# A minibinder against the exposed strand of ribosomal protein uS5

An arginine was the most distinctive residue of this site, a long, charged side chain on a target strand otherwise rich in valines. Two phenylalanines lay near it, and a helix alongside the valines added a small hydrophobic patch. The target was bacterial uS5, a protein of the small ribosomal subunit.

Target sequence: MGEHSVTSQNNDRSDNETPLQPAVSGVERTLDESAQELVEQVVAVNRSSKVVKGGRNFSFSALVVVGDKHGRVGMGFGKANEVADAIRKGGEQARRSLIKVPMFKSTVTHLVNYTFRGSKVMVRPASEGTGLIAGGGMRAVLELAGIKDVLAKSLGSKNAVNVVKATFEALKDLRTKKEILAKRGICAL

Starting minibinder, 67 residues: DDEENRLVKFMATLEYGDKPVVMTETVLAKDEEDLEKEFLKSVEKLKDYLFKKSGLPVRIILEKYRR

A model of the two together, with the target as the first chain:
């Protein structure tokens, strides 16, 4: 366990217990900086219902993206009978599916595209200062991965789940600059 | 008679702290009269959830889809 040791003594006695609540005075001094500072974002929620005799049948699904904004991003899709549970399950799955996105400075290393269930996405490098040019769900994935300059397009289906999945899979296909050079038979240097 | 089981879809975007969430609802029903009202209830529930968890105000942008 990380020993945020330095302070096992929360000088206030109020309560403490877990050393995390003192946000009251320390003023952001205890901002979360443990091993993985993951930001979680709900991207889409869908409720499926069918009116039947005697009531309705419900199912919630939630698409959650997590990332540390420093090259790691994951996505998860949770299903449950309540929206809060679906989001929680999605977040848990997203944390288990973190990938490391190869980046060059503030952008991706090369152009990639991917098609998932009729949604085709294209992600391409952009020069510094361009900003994150992406629609809807692609933006969540790219931003939480920490990509700051990128051009992304989605074609075909605009379904948020499919677009996010296609974006995530496209990022998994990225290669580091070293890997690109090695594939071309260029060693070293 | 052949409209007994129609698939109806609705969509809205909610925004909290500049983070968009797309809410959709798919309903299999014979009749559409109250479907929009039920969708809006679901949107409000999600809005309340997001507000409670984030503490940020939530803005709703409705985009209706029908088939």
């Amino acid at each position: 366990m990380g020993e945020h040791s330095v302070t096992s003594q929360n000088n206030d006695r109020s309560d403490n217990e877990t050393p995390l609540q003192p946000a009251v005075s320390g003023v952001e001094r205890t901002l979360d900086e443990s091993a993985q500072e993951l930001v979680e974002q709900v991207v889409a929620v869908n409720r499926s219902s069918k009116v039947v005799k005697g009531g309705r049948n419900f199912s919630f699904s939630a698409l959650v993206v997590v990332g540390d904004k420093h090259g790691r991003v994951g996505m998860g899709f949770g299903k449950a009978n309540e929206v809060a549970d679906a989001i929680r399950k999605g977040g848990e799955q997203a944390r288990r599916s973190l990938i490391k996105v190869p980046m060059f400075k503030s952008t991706v290393t090369h152009l990639v595209n991917y098609t998932f269930r009729g949604s085709k996405v294209m992600v391409r490098p952009a020069s510094e200062g361009t900003g994150l040019i992406a629609g809807g769900g692609m933006r969540a994935v790219l931003e939480l991965a920490g990509i700051k300059d990128v051009l992304a397009k989605s074609l075909g289906s605009k379904n948020a789940v499919n677009v996010v999945k296609a974006t995530f899979e496209a990022l998994k296909d990225l290669r580091t600059k070293k890997e690109i050079l090695a594939k071309r038979g260029i060693c070293a240097l | 008679d052949d409209e007994e089981n129609r698939l109806v879809k609705f969509m809205a975007t909610l925004e909290y702290g500049d983070k968009p969430v797309v809410m959709t609802e798919t309903v299999l029903a014979k009749d559409e009269e109250d479907l929009e009202k039920e969708f809006l209830k679901s949107v409000e529930k999600l809005k309340d959830y997001l507000f409670k968890k984030s503490g940020l105000p939530v803005r709703i942008i409705l985009e209706k889809y029908r088939r």

Every gain, loss or lack of change described here was estimated by computation, as was every structure, and none was measured.

In the starting model, the binder's second strand paired with the target strand, with backbone hydrogen bonds from binder Val22 to target Val43 and Val45, and from binder Thr24 to target Val45 and Arg47. The binder's first helix brought Leu46 and Tyr49 against the target's helical patch of Val83, Ala84 and Ile87. Each candidate was made from the best design so far, the template, and was compared with it.

## The paired strand and the helix beside it

The first candidate changed binder valine 21 to glutamate, and predicted affinity was much lower. Val21, in the second strand, had rested against target Val42. With glutamate there, the binder could not be placed reliably, so there were no new contacts to read. A plausible cause was the cost of stripping water from a carboxylate beside a hydrophobic side chain that offered it no partner.

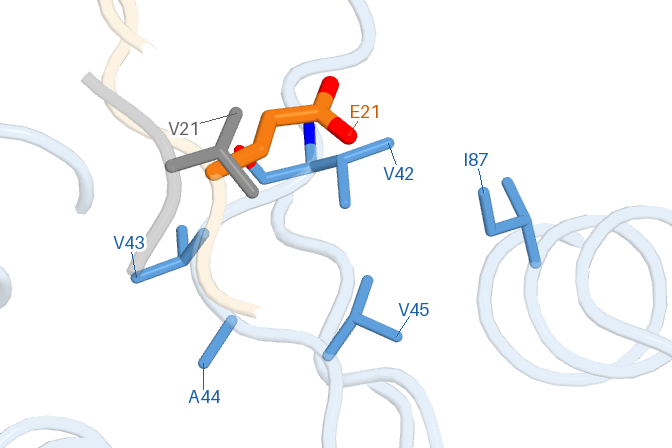
Binder valine 21 to glutamate is laid onto the earlier design's pose near target Val42, Ala44 and Ile87, with the old side chain gray, the new one orange and target residues blue. Only one of the repeated predictions is pictured each time, with dashes for its possible hydrogen bonds; a bond that most other predictions lack is treated as absent in the text.

Changing aspartate 34 to glutamate, in the binder's first helix, raised predicted affinity. Neither residue made a steady contact with the target, so the contacts did not explain the gain. Glutamate keeps the charge and generally suits a helix better than aspartate, which may have helped the binder's own fold. This candidate became the template.

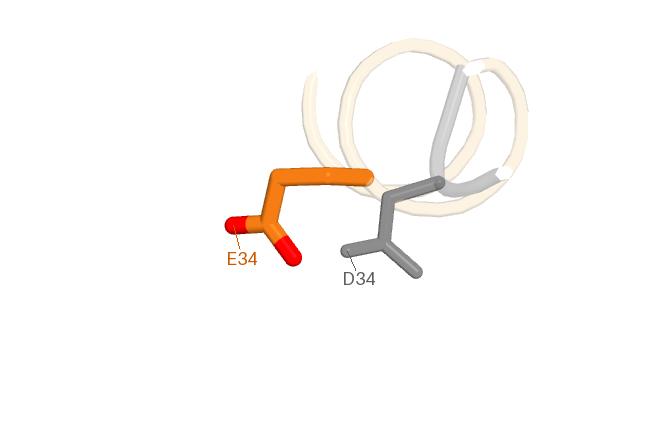
Binder aspartate 34 to glutamate is shown with no target residue close enough to be drawn.

The substitution of glutamate 25 to lysine, in the binder's second strand, gave a far lower predicted affinity. Glu25 had lain against target Arg47 and formed a salt bridge with it. Lysine still lay against the arginine but brought a positive charge close to it, and the backbone hydrogen bond between binder Glu38 and Arg47 was also lost. Turning an attraction into a repulsion was the likely cause.

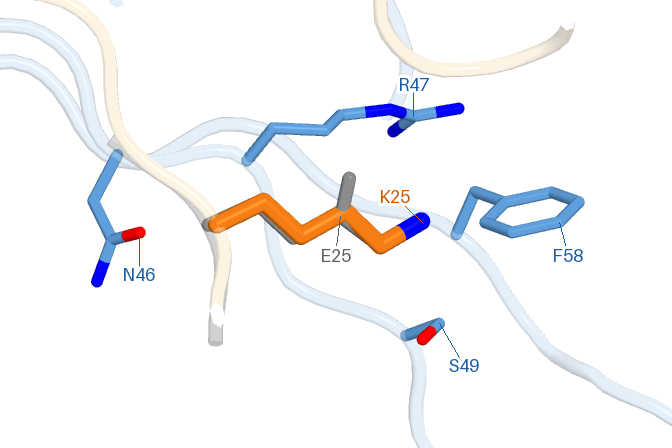
Binder glutamate 25 to lysine is shown beside target Asn46, Arg47, Ser49 and Phe58.

## Around target Val45 and the phenylalanines

Predicted affinity was lower when binder leucine 46 was changed to valine. Both side chains reached from the first helix to target Val45 and Val83, but in the candidate binder Met23 no longer touched target Phe60. Valine is shorter, branches next to the backbone and is less at home in a helix, so it probably supported this hydrophobic cluster less well even though its partners were the same.

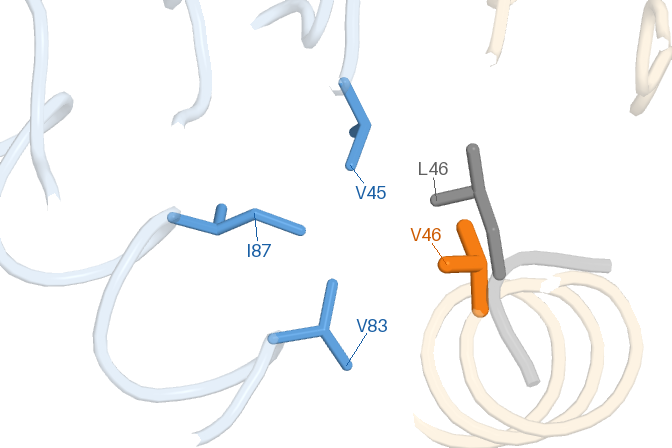
Binder leucine 46 to valine is shown with target Val45, Val83 and Ile87.

With binder methionine 23 changed to threonine, predicted affinity dropped steeply. From the second strand, the methionine had spanned target Val45 and Phe60. Threonine kept the Val45 contact and added a hydrogen bond to its backbone, but did not reach Phe60. Binder Ser42 also lost its hydrogen bond to target Arg47, and binder Leu46 parted from target Val83. A new salt bridge from binder Asp31 to target Arg56 and new packing of binder Leu35 against target Phe58 did not compensate. The position seemed to need a long nonpolar side chain.

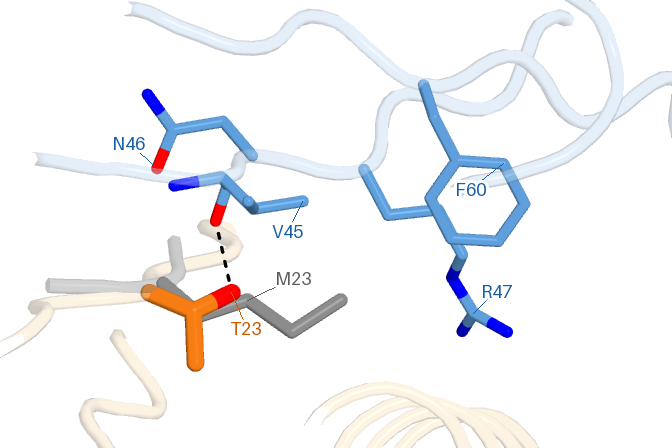
Binder methionine 23 to threonine is shown among target Val45, Asn46, Arg47 and Phe60.

Glutamate 38 to isoleucine, in the binder's first helix, lowered predicted affinity by a wide margin. The backbone hydrogen bond to target Arg47 survived, the isoleucine added packing against Arg47 and target Phe58, and binder Asp31 gained a salt bridge to target Arg56. Those contacts alone did not account for the loss. The binder shifted on the target, however, and had given up a negative charge near two arginines, and either change may have outweighed the extra packing.

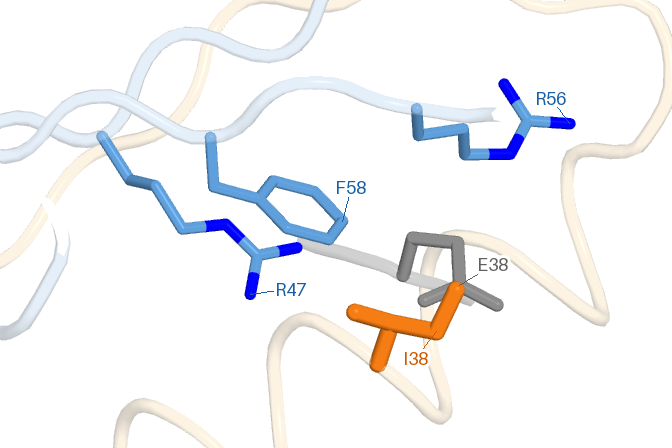
Binder glutamate 38 to isoleucine is shown with target Arg47, Arg56 and Phe58.

## The strand opposite target Gln41 and Val42

A candidate that changed binder valine 21 to methionine had lower predicted affinity. Where valine had touched only target Val42, methionine reached Val42, Val43 and Val45. Farther along the interface, though, binder Met23 and Ser42 both lost contact with target Phe60, and binder Glu38 lost its backbone hydrogen bond to target Arg47. The larger side chain appeared to gain local contact at the expense of how the rest of the binder was seated.

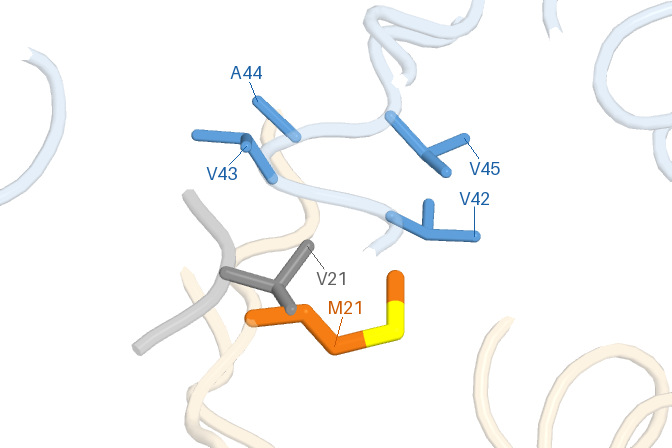
Binder valine 21 to methionine is shown against target Val42, Val43, Ala44 and Val45.

Two binder substitutions came together next, valine 21 to tryptophan and lysine 30 to aspartate, and predicted affinity was far lower. In the template, Val21 had touched target Val42, while Lys30 in the first helix had no lasting target contact. The candidate gave no trustworthy model of the complex. Crowding by the bulky indole would have fitted the methionine result, but a share of the loss could have come from the charge reversal at position 30.

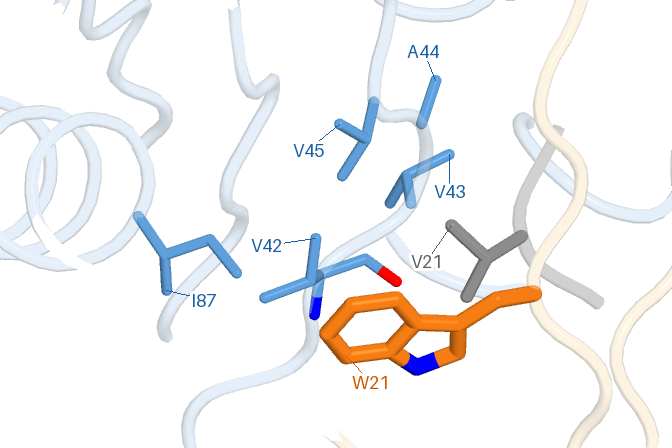
Binder valine 21 to tryptophan is shown near target Val42, Val43, Ala44, Val45 and Ile87.

Binder valine 21 to glutamate was then tried on the template carrying Glu34, and predicted affinity again fell a long way. As before, a design with valine against target Val42 gave way to one whose position on the target was uncertain. The same result in two backgrounds suggested that this spot tolerated a carboxylate poorly.

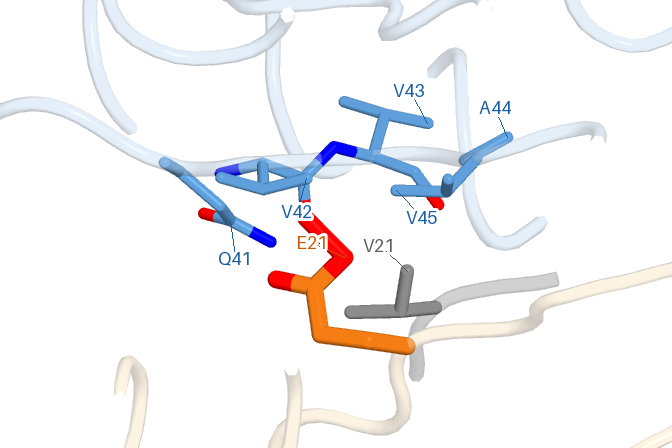
Binder valine 21 to glutamate is shown along the target strand from Gln41 to Val45.

One residue earlier in the binder, proline 20 to tryptophan gave higher predicted affinity. The proline had only grazed target Val42 and Val43, whereas the tryptophan lay against target Gly136, where the absence of a side chain can let a flat ring approach the backbone. Elsewhere, binder Asp31 and Glu34 both formed salt bridges with target Arg56, while binder Glu38 and Ser42 lost their hydrogen bonds to target Arg47. The gain could have come from the new packing, from the salt bridges or from relieving a strand of proline. Trp20 was carried forward with Glu34 in the new template.

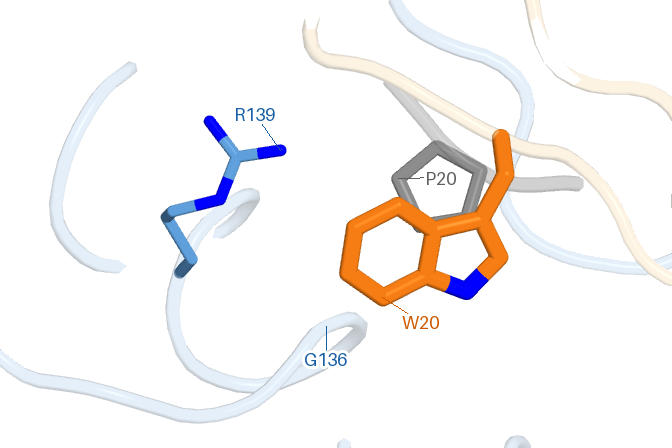
Binder proline 20 to tryptophan is shown with target Gly136 and Arg139.

Changing binder lysine 19 to tyrosine lowered predicted affinity. The lysine, also in the second strand, had leaned on target Gln41. Tyrosine kept that contact and added both packing and a hydrogen bond with target Glu143, so the contacts gave no evident reason for the decline. Possibly a positive charge near that glutamate was worth more than a hydrogen bond in competition with water.

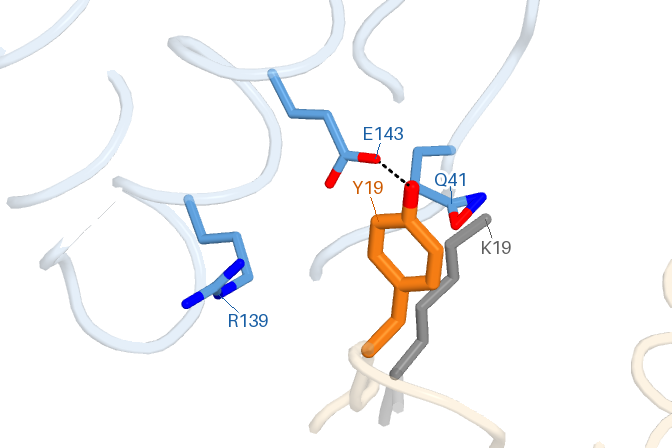
Binder lysine 19 to tyrosine is shown with target Gln41, Arg139 and Glu143.

## Target Arg47 and the binder's first helix

Shortening binder glutamate 25 to aspartate left predicted affinity much lower. Aspartate retained both the packing and the salt bridge with target Arg47, and that arginine even gained a backbone hydrogen bond with binder Glu38 and a contact with binder Phe39. Nothing in these contacts explained so large a loss. Taken with the lysine result, it suggested that length mattered here as well as charge, perhaps because aspartate met the arginine with poorer geometry or suited the strand less well.

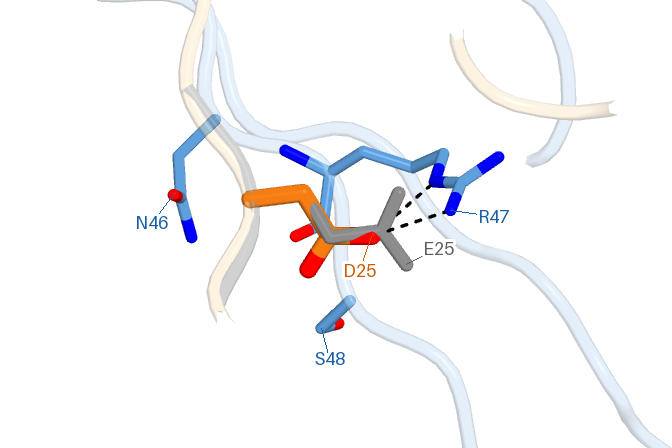
Binder glutamate 25 to aspartate is shown with target Asn46, Arg47 and Ser48, with the old binder laid onto the new pose.

Glutamate 38 to arginine and tyrosine 49 to valine, both in the binder's first helix, together reduced predicted affinity sharply. Arg38 touched target Phe58 as the glutamate had in this template. Val49 touched target Ala84, whereas the tyrosine had touched Ile87, and binder Val22 lost its backbone hydrogen bond with target Val43. An added positive charge near the target's arginines and a smaller side chain on the helical patch were both plausible costs, but their effects could not be separated.

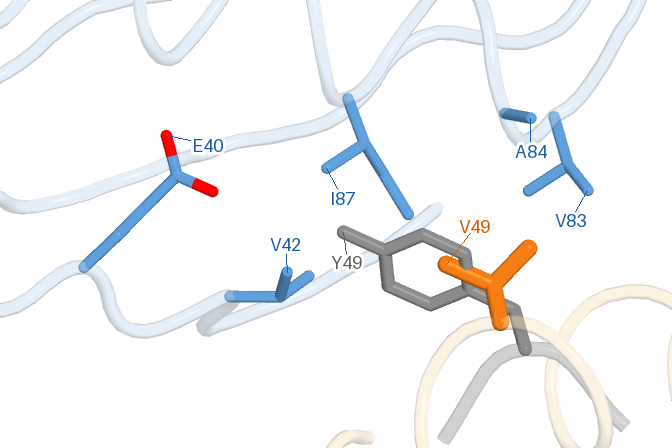
Binder tyrosine 49 to valine is shown with target Glu40, Val42, Val83, Ala84 and Ile87.

Predicted affinity was essentially unchanged when binder asparagine 5 went to aspartate and lysine 53 to glutamine. Position 5 lay in a loop and position 53 in the first helix, and neither held a steady contact with the target before or after. Binder Met23 lost its contact with target Phe60 at no evident cost, a caution against blaming earlier losses on that contact alone. Neither substitution was kept.

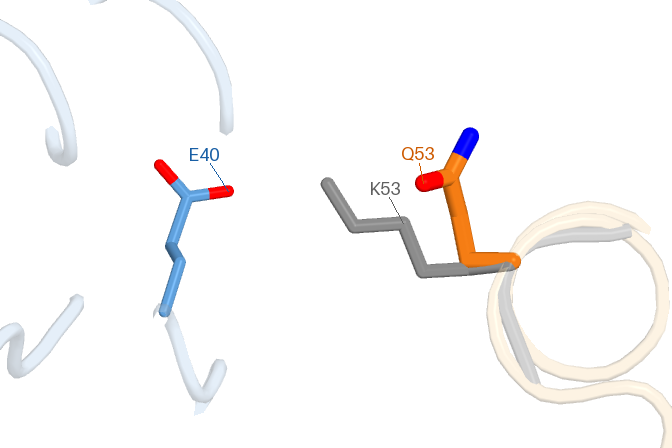
Binder lysine 53 to glutamine is shown with target Glu40.

The pairing of serine 42 to glutamine with leucine 46 to tryptophan, in the binder's first helix, produced a far lower predicted affinity. Ser42 had sat against target Phe60, and Leu46 against target Val45. In the candidate the binder adopted a different pose, in which Gln42 had no steady partner and Trp46 met target Leu111, Asn113 and Met122. The original interface probably could not accommodate the added bulk, although either substitution or both could have been responsible.

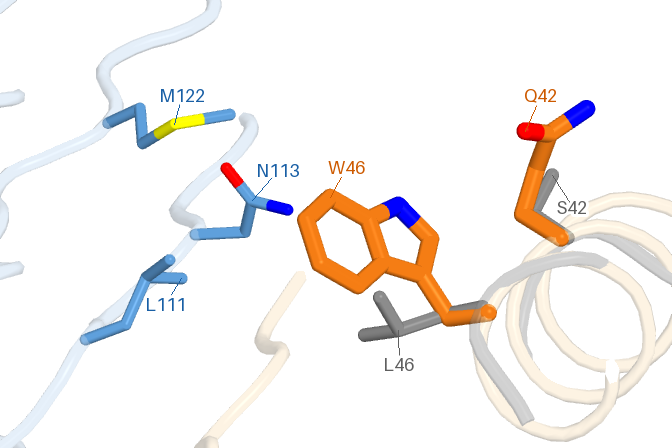
Binder leucine 46 to tryptophan and serine 42 to glutamine are shown with target Leu111, Asn113 and Met122, with the old binder laid onto the new pose.

## The strand edge from target Val42 to Val45

Changing binder tryptophan 20 to histidine together with valine 21 to alanine raised predicted affinity. Histidine gave up the contact with target Gly136 and only brushed target Gln41, Val42 and Val43. Alanine kept the contact with Val42 but not the one that valine had made with target Ala44 in this template, and binder Met23 lost target Phe60. The thinner contacts did not explain the gain. A small residue at position 21 may have let the strands settle together more easily, consistent with the losses seen with larger ones, but neither substitution was tested alone. Both passed into the template.

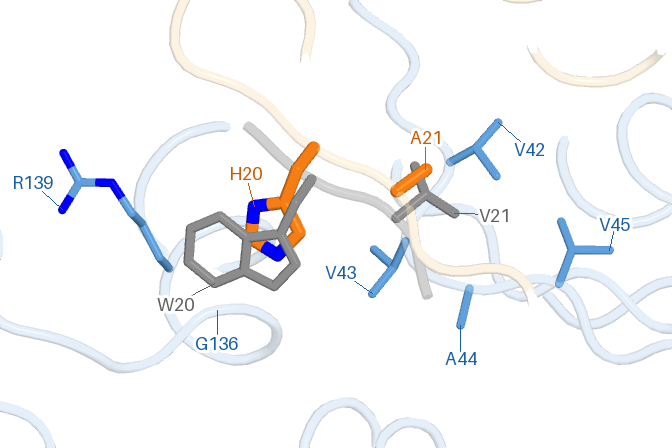
Binder tryptophan 20 to histidine and valine 21 to alanine are shown with target Val42 to Val45, Gly136 and Arg139.

Binder valine 22 to arginine made no appreciable difference to predicted affinity. Arginine formed the same backbone hydrogen bonds with target Val43 and Val45 as valine had. The position seemed to act through its main chain, which would explain its indifference to so different a side chain. The template kept valine.

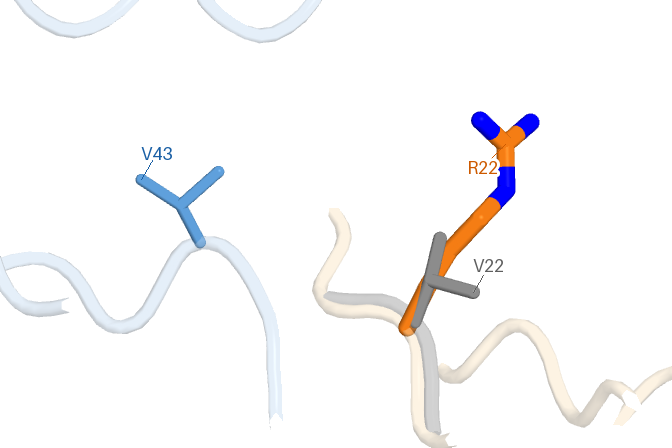
Binder valine 22 to arginine is shown beside target Val43.

At the same binder position, valine 22 to proline resulted in lower predicted affinity. Proline retained the backbone hydrogen bond with target Val45 and touched target Ala44, but the bond with target Val43 was gone. Unlike valine and arginine, proline has no amide hydrogen to donate, so the likely cost was a missing rung in the strand pairing. The substitution was not carried forward.

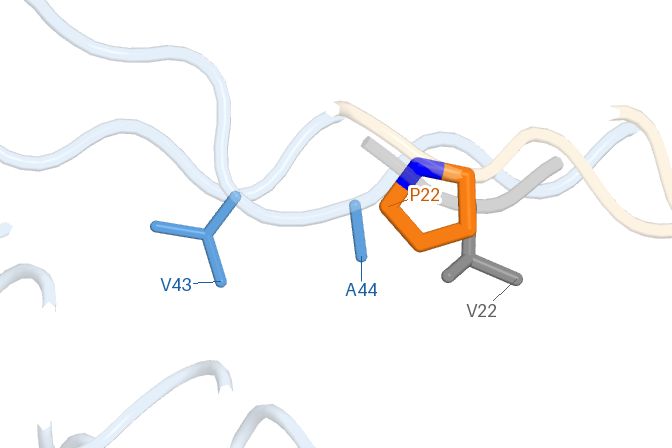
Binder valine 22 to proline is shown beside target Val43 and Ala44.

## The whole interface

The best design overall was the candidate that introduced His20 and Ala21. It differed from the start by proline 20 to histidine, valine 21 to alanine and aspartate 34 to glutamate. Its predicted affinity was much higher than that of the starting design, and its interface was modelled with confidence.

Final sequence: DDEENRLVKFMATLEYGDKHAVMTETVLAKDEEELEKEFLKSVEKLKDYLFKKSGLPVRIILEKYRR

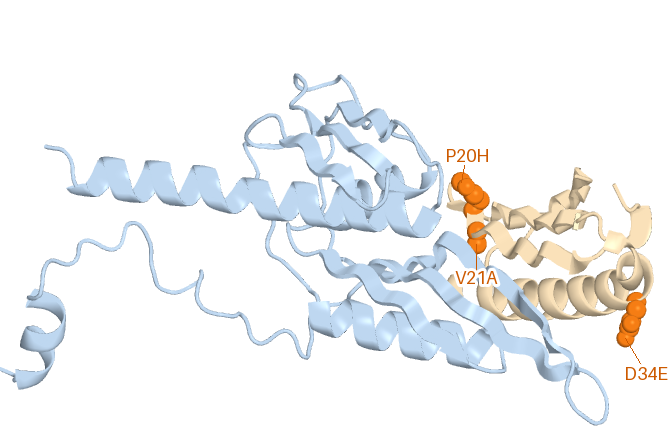
The whole final complex is shown with the target pale blue, the binder pale orange and the side chains that differ from the start as orange spheres.

The predictions favored a binder that paired with the target strand from Val43 to Arg47 through the backbone of binder positions 22 and 24. Position 22 accepted valine or arginine, both of which left that backbone free to bond. On either side, the preference was for a small nonpolar residue at 21 against target Val42 and a long hydrophobic one, methionine, at 23 against target Val45. Glutamate was favored at binder position 25 for target Arg47, and lysine over tyrosine at 19 beside target Gln41.

On the binder's helix, the favored design placed Leu46 against target Val45 and Val83, and Tyr49 against target Ala84 and Ile87 with a hydrogen bond to target Glu40. The small binder Ser42 met target Phe60, binder Leu35 and Glu38 met target Phe58, and the acidic binder Asp31 and Glu34 formed salt bridges with target Arg56, although several of these positions were never varied on their own.

The predictions disfavored bulk or a negative charge at binder position 21, proline at 22, a short polar residue at 23, a shortened or positive side chain at 25, and the replacements tried for Glu38 and Leu46. Extra contacts were a poor guide to predicted affinity, which was better served by keeping the strands paired, the hydrophobic side chains suitably sized and acidic residues facing the target's arginines.